Designing a nanobody against a bacterial YheU family protein

The nanobody covers a target surface made of strands, loops and helical segments, where nonpolar side chains lie among acidic ones. Every structure and binding effect described here is a computed prediction, not a measurement.

Target: MADSRPQGVELDPSDLSPTALRGLVEEFVSREGTDYGPGEWSLEEKVEQVLDQIGRGEARIVFDLELETVGIVPTSG

Starting nanobody: QVQLVESGGGLVQAGDSLRVSCAGSGFTSIVLWMGWFRQAPGKEREFVASIRRSGSLSYADSVRGRFTISRDNAESMMYLQMNSLKPEDTAVYYCAAILLYPLPGGRPEVRPYWGQGTQVTVSS

Backbone model:
Amino acid sequence: MADSRPQGVELDPSDLSPTALRGLVEEFVSREGTDYGPGEWSLEEKVEQVLDQIGRGEARIVFDLELETVGIVPTSG
Amino acid sequence: QVQLVESGGGLVQAGDSLRVSCAGSGFTSIVLWMGWFRQAPGKEREFVASIRRSGSLSYADSVRGRFTISRDNAESMMYLQMNSLKPEDTAVYYCAAILLYPLPGGRPEVRPYWGQGTQVTVSS
């Protein structure tokens, strides 16, 4: 089963401006990696990796309607 | 402030059709997604149908071919036409919307909004 919950809604990256997409990815990356050495990998480097994955279809954006959070999960398979 | 108000629910017989509506108001930002969920007694809420900002439609397998979602571009209205209704379609039907808010000096915020639901009951 994917990480999305029954109320998770996949957002289409093409419906987002580049600025909005980047901002959502920045929030996700900051939430996931803040505790493990902010100087070892730049926020920008992590964000670019995730944006590349989304652009290649290797990750997808899921919004949880109950938790009100944006998640980025691998496209399985 | 965003409000979503469902209407059009009721009691019908199996095989009947019913159209439920969702009236949206207070949309002051980008609407990324609108859709319908339903919840039957004792069950988890489940996705039914959606329409994205692009116009792209999605349906749950259980309703595909029987239900049609549509949108009135001028009136902030969304509709769900439900044909060939079955007793298992009995549920409270909820309208939902996902809006994107650009925040000054910060990252964008994504917020969900829910209606209060309309009851659809299909008797055999």
């Amino acid at each position: 089963m994917a990480d999305s919950r029954p109320q998770g809604v996949e957002l289409d990256p093409s419906d987002l401006s580049p600025t909005a997409l980047r901002g959502l990815v920045e929030e996700f990356v900051s939430r996931e990696g803040t505790d493990y050495g902010p100087g070892e990998w730049s926020l920008e480097e992590k964000v670019e990796q995730v944006l590349d994955q989304i652009g290649r279809g290797e990750a997808r954006i899921v919004f949880d309607l109950e938790l009100e959070t944006v998640g980025i999960v691998p496209t399985s398979g | 402030q965003v409000q979503l108000v469902e209407s059009g629910g009721g009691l019908v017989q199996a095989g009947d059709s019913l159209r439920v509506s969702c009236a949206g108001s207070g949309f002051t930002s980008i609407v990324l997604w609108m859709g319908w969920f339903r919840q039957a007694p004792g069950k988890e809420r489940e996705f039914v149908a959606s329409i994205r900002r692009s116009g792209s439609l999605s349906y749950a397998d259980s309703v595909r071919g029987r239900f049609t979602i549509s949108r009135d571009n001028a009136e902030s209205m969304m509709y769900l036409q439900m044909n060939s209704l079955k007793p298992e379609d009995t549920a409270v039907y909820y309208c939902a919307a996902i809006l994107l808010y650009p925040l000054p000096g910060g990252r964008p915020e994504v917020r969900p909004y829910w209606g209060q639901g309309t009851q659809v009951t299909v008797s055999s």

Numbering runs sequentially along each chain, not by an antibody scheme. All changes are in the nanobody's binding loops, CDR1 to CDR3, and each candidate is built on and compared with the current lead, initially the starting design.

What does S54E/L100T do? It gives a far poorer predicted binder. In the lead, CDR2's Ser54 grazes target Asp15 and CDR3's Leu100 rests on target Leu16. The candidate has no reliable pose, so charge repulsion and lost nonpolar contact are only possible explanations.

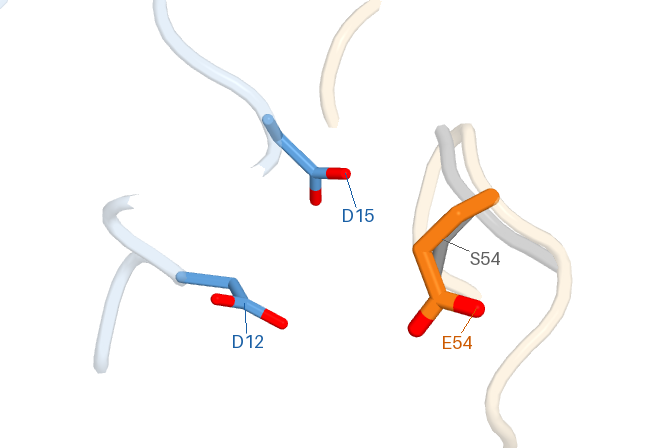
S54E overlaid on the lead's pose near target Asp12 and Asp15, with the old side chain gray, the new one orange and target residues blue. Each close-up shows one of several predicted models, with close polar atoms joined by dashes; the text counts only contacts that most of the models share.

How does L32F/R52S/V110M fare? The modelled interaction gets weaker. Phe32 in CDR1 keeps target Leu11 and Leu16 and adds Asp15, while CDR2's residue 52 moves its hydrogen bond from the target's Glu10 backbone to Asp15. In CDR3, Met110 keeps target Phe63 but trades Leu24 and Val70 for Leu11, perhaps fitting that nonpolar patch less well.

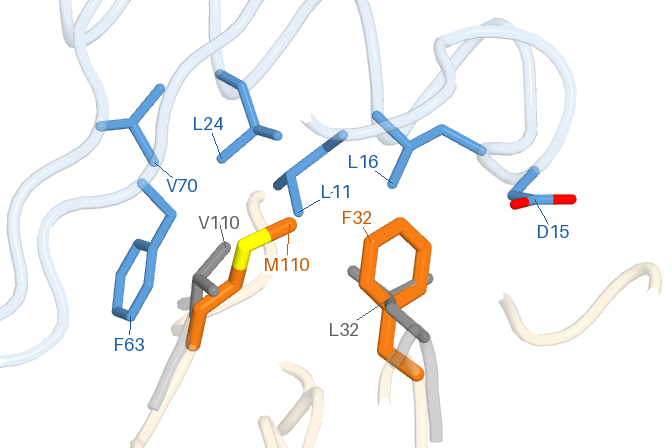
V110M and L32F with target Leu11, Leu16, Leu24, Phe63 and Val70.

What about V110I/P112A in CDR3? Predicted binding is about the same, and the lead stays. Ile110 retains target Leu24 and Phe63 but loses Val70. Ala112 adds target Leu65 to Phe63 and Glu68 and, with a backbone NH that proline lacks, can hydrogen-bond to Glu68. Gains and losses may cancel.

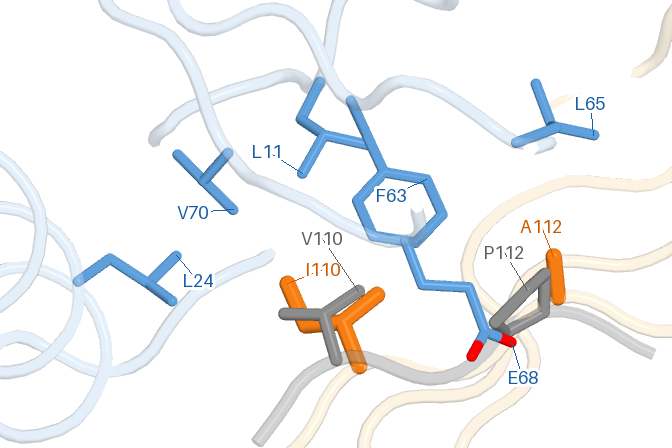
V110I and P112A with target Leu24, Phe63, Leu65, Glu68 and Val70.

What follows from P102E/P108V, also in CDR3? This is a better predicted binder and becomes the current lead. Pro102 has no steady contact, whereas Glu102 hydrogen-bonds to target Ser17. Val108 covers the same helical patch as proline, target Ala20, Gly23 and Leu24. The new bond is a plausible cause, though neither change is tested alone.

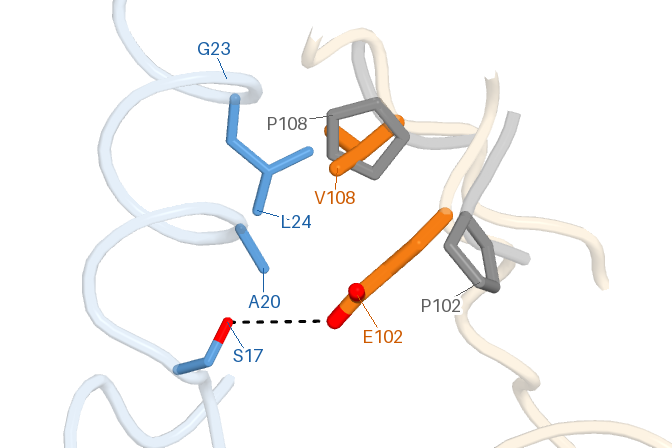
P108V and P102E with target Ser17, Ala20, Gly23 and Leu24.

How does the new lead take W33D/S54I/V110T? The modelled interaction gets much weaker, with a different pose. CDR1's Trp33 lies against target Val9 and Leu65, but Asp33 only brushes Arg5 and Leu65. Ile54 reaches target Glu10, Leu11 and Asp12, while Thr110 keeps only Phe63. Putting polar groups on two nonpolar contacts probably costs more than isoleucine adds.

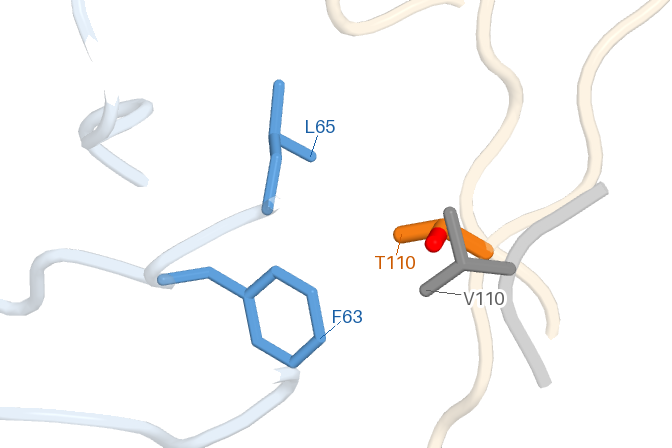
V110T near target Phe63 and Leu65, with the old binder overlaid on the new pose.

Where does R53K/S54P/P112F lead? To a much poorer predicted binder. In CDR2, Lys53 swaps arginine's contact with target Asp15 for a salt bridge to Asp12, and Pro54 has no steady partner. Phe112 adds target Leu65, but the nanobody's Ile98 and Trp114 both lose it, suggesting that the ring crowds them out.

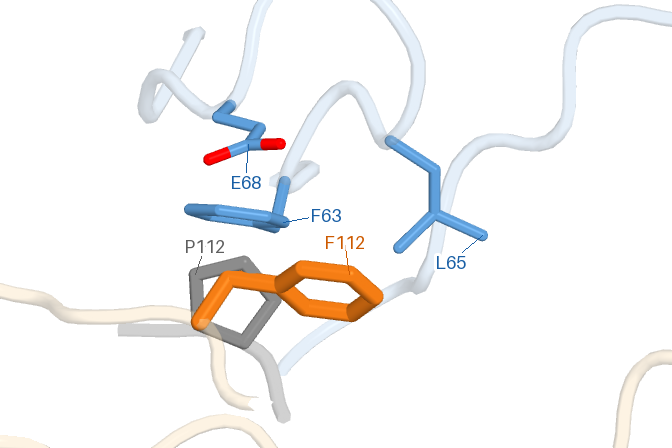
P112F with target Phe63, Leu65 and Glu68.

And W33V/V108M/P112W? Predicted binding is far weaker. The candidate shrinks the side chain facing target Val9 and enlarges those facing the helix and Phe63. No dependable pose emerges, so contacts cannot show which change is responsible.

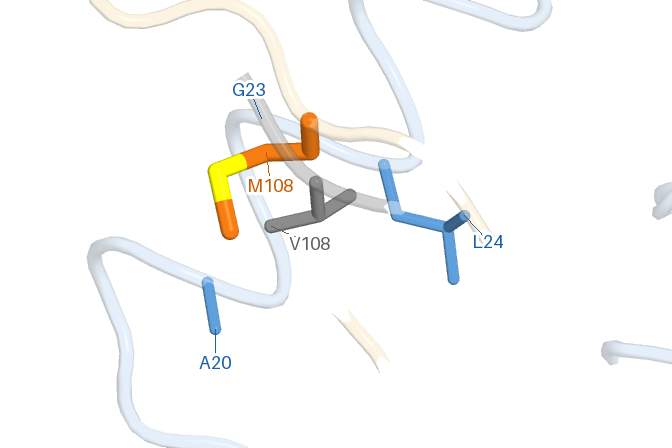
V108M with target Ala20, Gly23 and Leu24.

What is the effect of R52G/I98R? The modelled interaction weakens sharply and the pose shifts. Gly52 loses the bond to the target's Glu10 backbone. Ile98, in CDR3, spans target Val9, Leu11, Phe63 and Leu65; arginine keeps only Phe63 and pairs with Glu68. The salt bridge seems a poor exchange for filling that hydrophobic cluster.

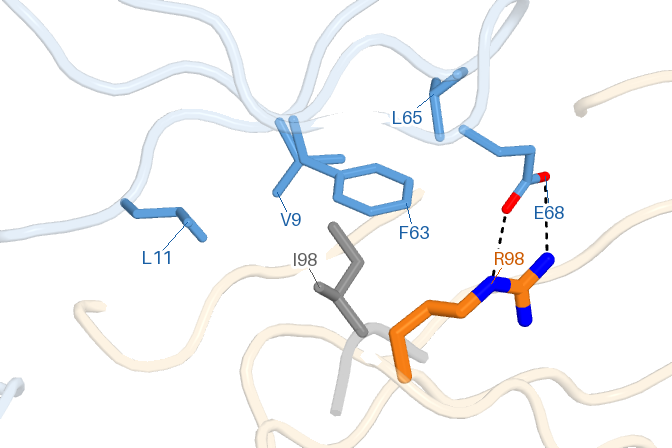
I98R with target Val9, Leu11, Phe63, Leu65 and Glu68.

How does R53S/L100P/P112N compare? It is a far poorer predicted binder. Ser53 hydrogen-bonds to target Asp15 and Asn112 to the target's Leu65 backbone, but Pro100 gives up leucine's contact with target Leu16. That loss, or proline's constraint on the loop, may outweigh both bonds.

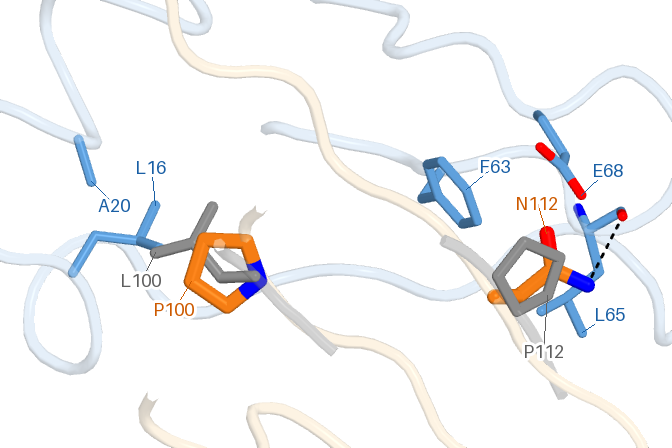
P112N and L100P with target Leu16, Phe63, Leu65 and Glu68.

What comes of R52Y/R53K/P112A? The modelled interaction gets stronger, and this becomes the current lead. Tyr52 preserves the bond to the target's Glu10 backbone and also lies against that residue, while Lys53 stays on Asp15. Ala112 again gains target Leu65 and the bond to Glu68, and framework Arg45 regains a salt bridge to target Glu66 seen in the starting design. The other two changes have appeared without benefit, which hints at tyrosine but does not isolate it.

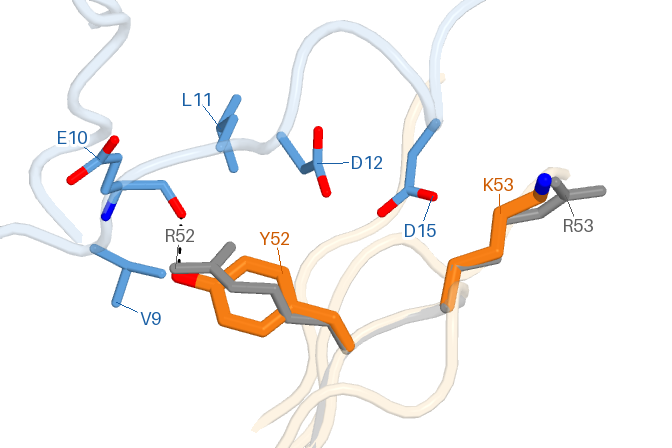
R52Y and R53K with target Glu10, Asp12 and Asp15.

What happens with I98F/V108N? The result is a poorer predicted binder. Phe98 keeps three of isoleucine's partners but loses target Leu11. Asn108 hydrogen-bonds to the target's Ala20 backbone, yet places a polar amide on a patch that probably prefers valine. The Arg45 salt bridge also disappears.

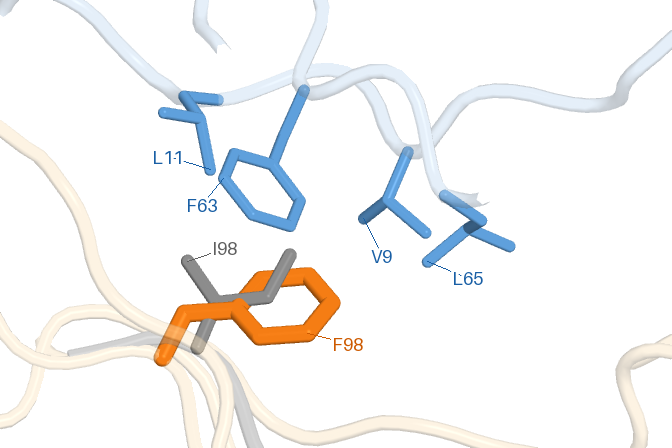
I98F with target Val9, Leu11, Phe63 and Leu65.

How about I30T/L99I? Predicted binding is essentially unchanged, so the lead stays. Neither position, in CDR1 and CDR3 respectively, steadily touches the target before or after, which may explain the tolerance. The nanobody's Leu100 moves from target Leu16 to Ala20.

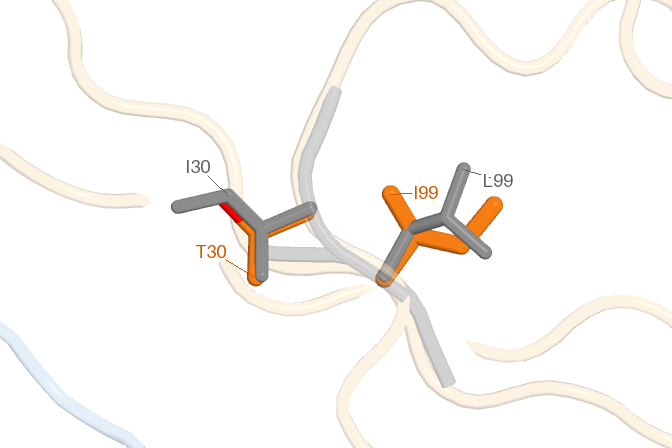
I30T and L99I, with no target residue close enough to draw.

What does I98P/R111H bring? A much weaker modelled interaction. Pro98 retains target Phe63 and Leu65 but loses Val9 and Leu11, while CDR3's His111, like arginine, only skims Phe63 and Glu68. Incomplete coverage of the hydrophobic cluster is the likelier cause.

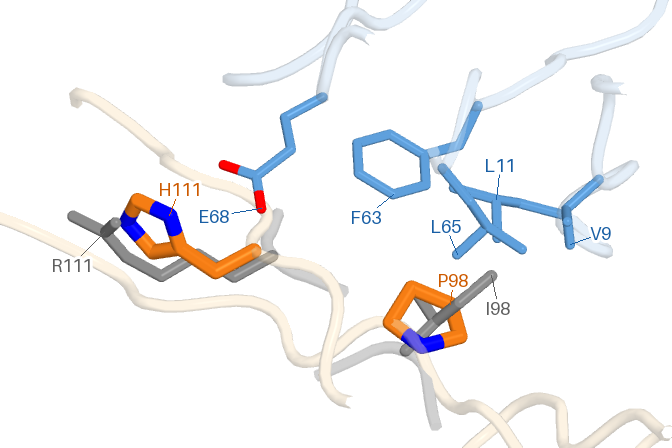
I98P and R111H with target Val9, Leu11, Phe63, Leu65 and Glu68.

How does Y52S/K53D turn out? It makes a far poorer predicted binder. Ser52 abandons target Glu10, and residues 52 to 54 all hydrogen-bond to target Asp15. Those bonds apparently cannot offset losing tyrosine's contact and setting Asp53 beside a like charge.

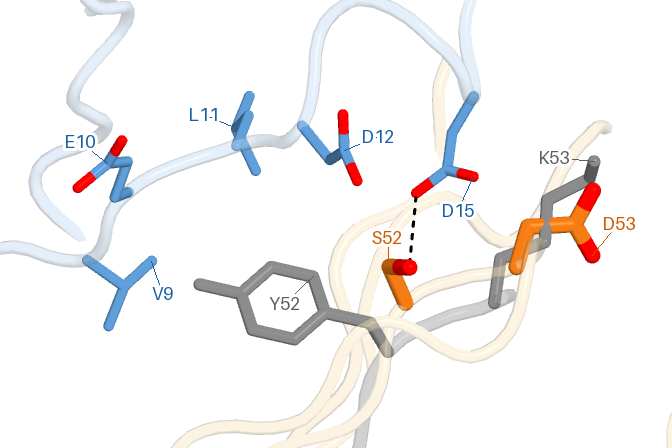
Y52S and K53D with target Glu10, Asp12 and Asp15.

What of W33Y/I98W? The modelled interaction gets far weaker, and the pose moves. Tyr33 keeps target Val9 and adds Pro6 and Leu65, but Trp98 holds only Leu65 of isoleucine's four partners. Its double ring is probably too bulky for the site.

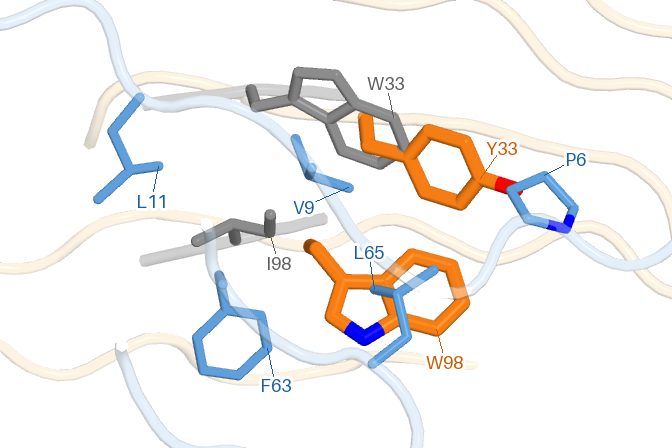
I98W and W33Y with target Pro6, Val9, Leu11, Phe63 and Leu65.

Where does W33Y/Y52A/R111F stand? It is a much poorer predicted binder. Tyr33 still meets target Val9 and Phe111 remains peripheral, but Ala52 loses both the bond and the packing at target Glu10. That is the clearest local loss, though the Arg45 salt bridge goes too.

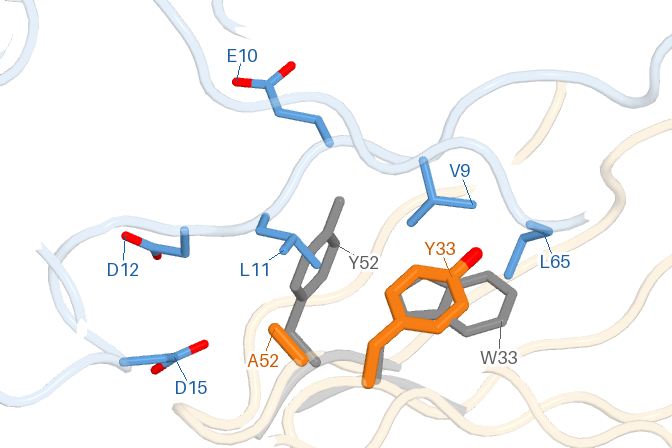
Y52A and W33Y with target Val9, Glu10 and Asp15.

What results from L32R/W33Y/Y52F? Predicted binding falls steeply and the pose shifts. Arg32 leaves target Leu11 and Leu16 for a bond to the Asp15 backbone. Tyr33 stays on target Val9, joined by Phe52, which lacks tyrosine's hydroxyl and no longer bonds to Glu10. Either lost attachment could contribute.

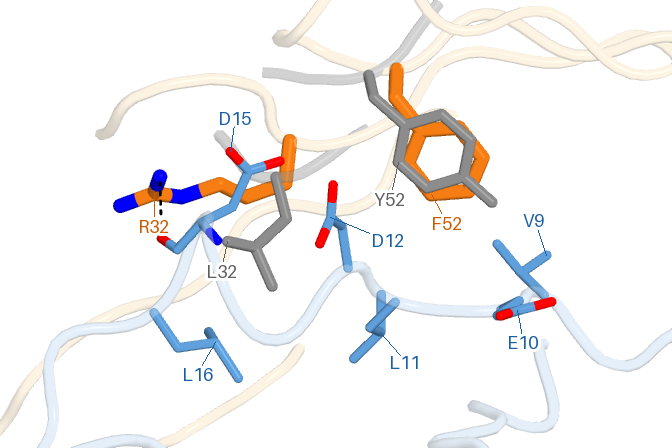
Y52F and L32R with target Val9, Glu10, Leu11, Asp15 and Leu16.

The best design overall carries R52Y/R53K/P102E/P108V/P112A. It is a better predicted binder than the start, and its interface is modelled with confidence.

Final nanobody: QVQLVESGGGLVQAGDSLRVSCAGSGFTSIVLWMGWFRQAPGKEREFVASIYKSGSLSYADSVRGRFTISRDNAESMMYLQMNSLKPEDTAVYYCAAILLYELPGGRVEVRAYWGQGTQVTVSS

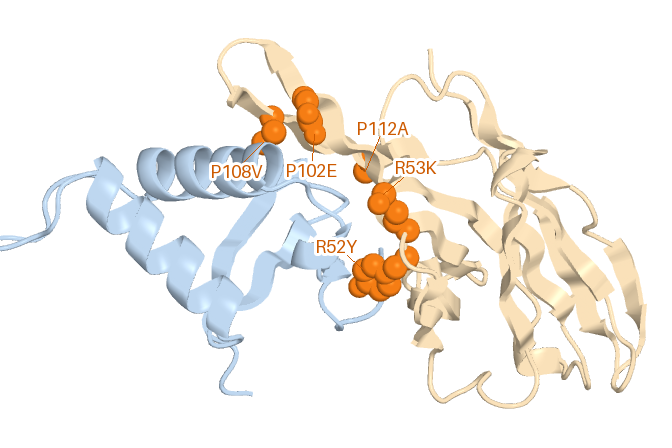
The final complex, with the target pale blue, the nanobody pale orange and side chains that differ from the start as orange spheres.

So what does this target want from a binder? The predictions favor well-fitted nonpolar side chains: Ile98 across target Val9, Leu11, Phe63 and Leu65, Leu32 and Leu100 at Leu16, Trp33 at Val9, Val108 on the helix, and valine or isoleucine at 110 against Phe63. Framework Phe37 and Trp114 complete the cover of target Leu65.

Around that core, they favor Tyr52 bonding to the target's Glu10 backbone, a basic residue at 53 near Asp15, Glu102 reaching Ser17, Arg45 paired with Glu66, and a small residue at 112 whose backbone can bond to Glu68. They disfavor replacing Ile98 or Trp33, small residues at 52, aromatic bulk at 112, acids at 53 or 54, and trading nonpolar contact for polar bonds. Because every candidate combines changes, these single-position preferences remain inferences.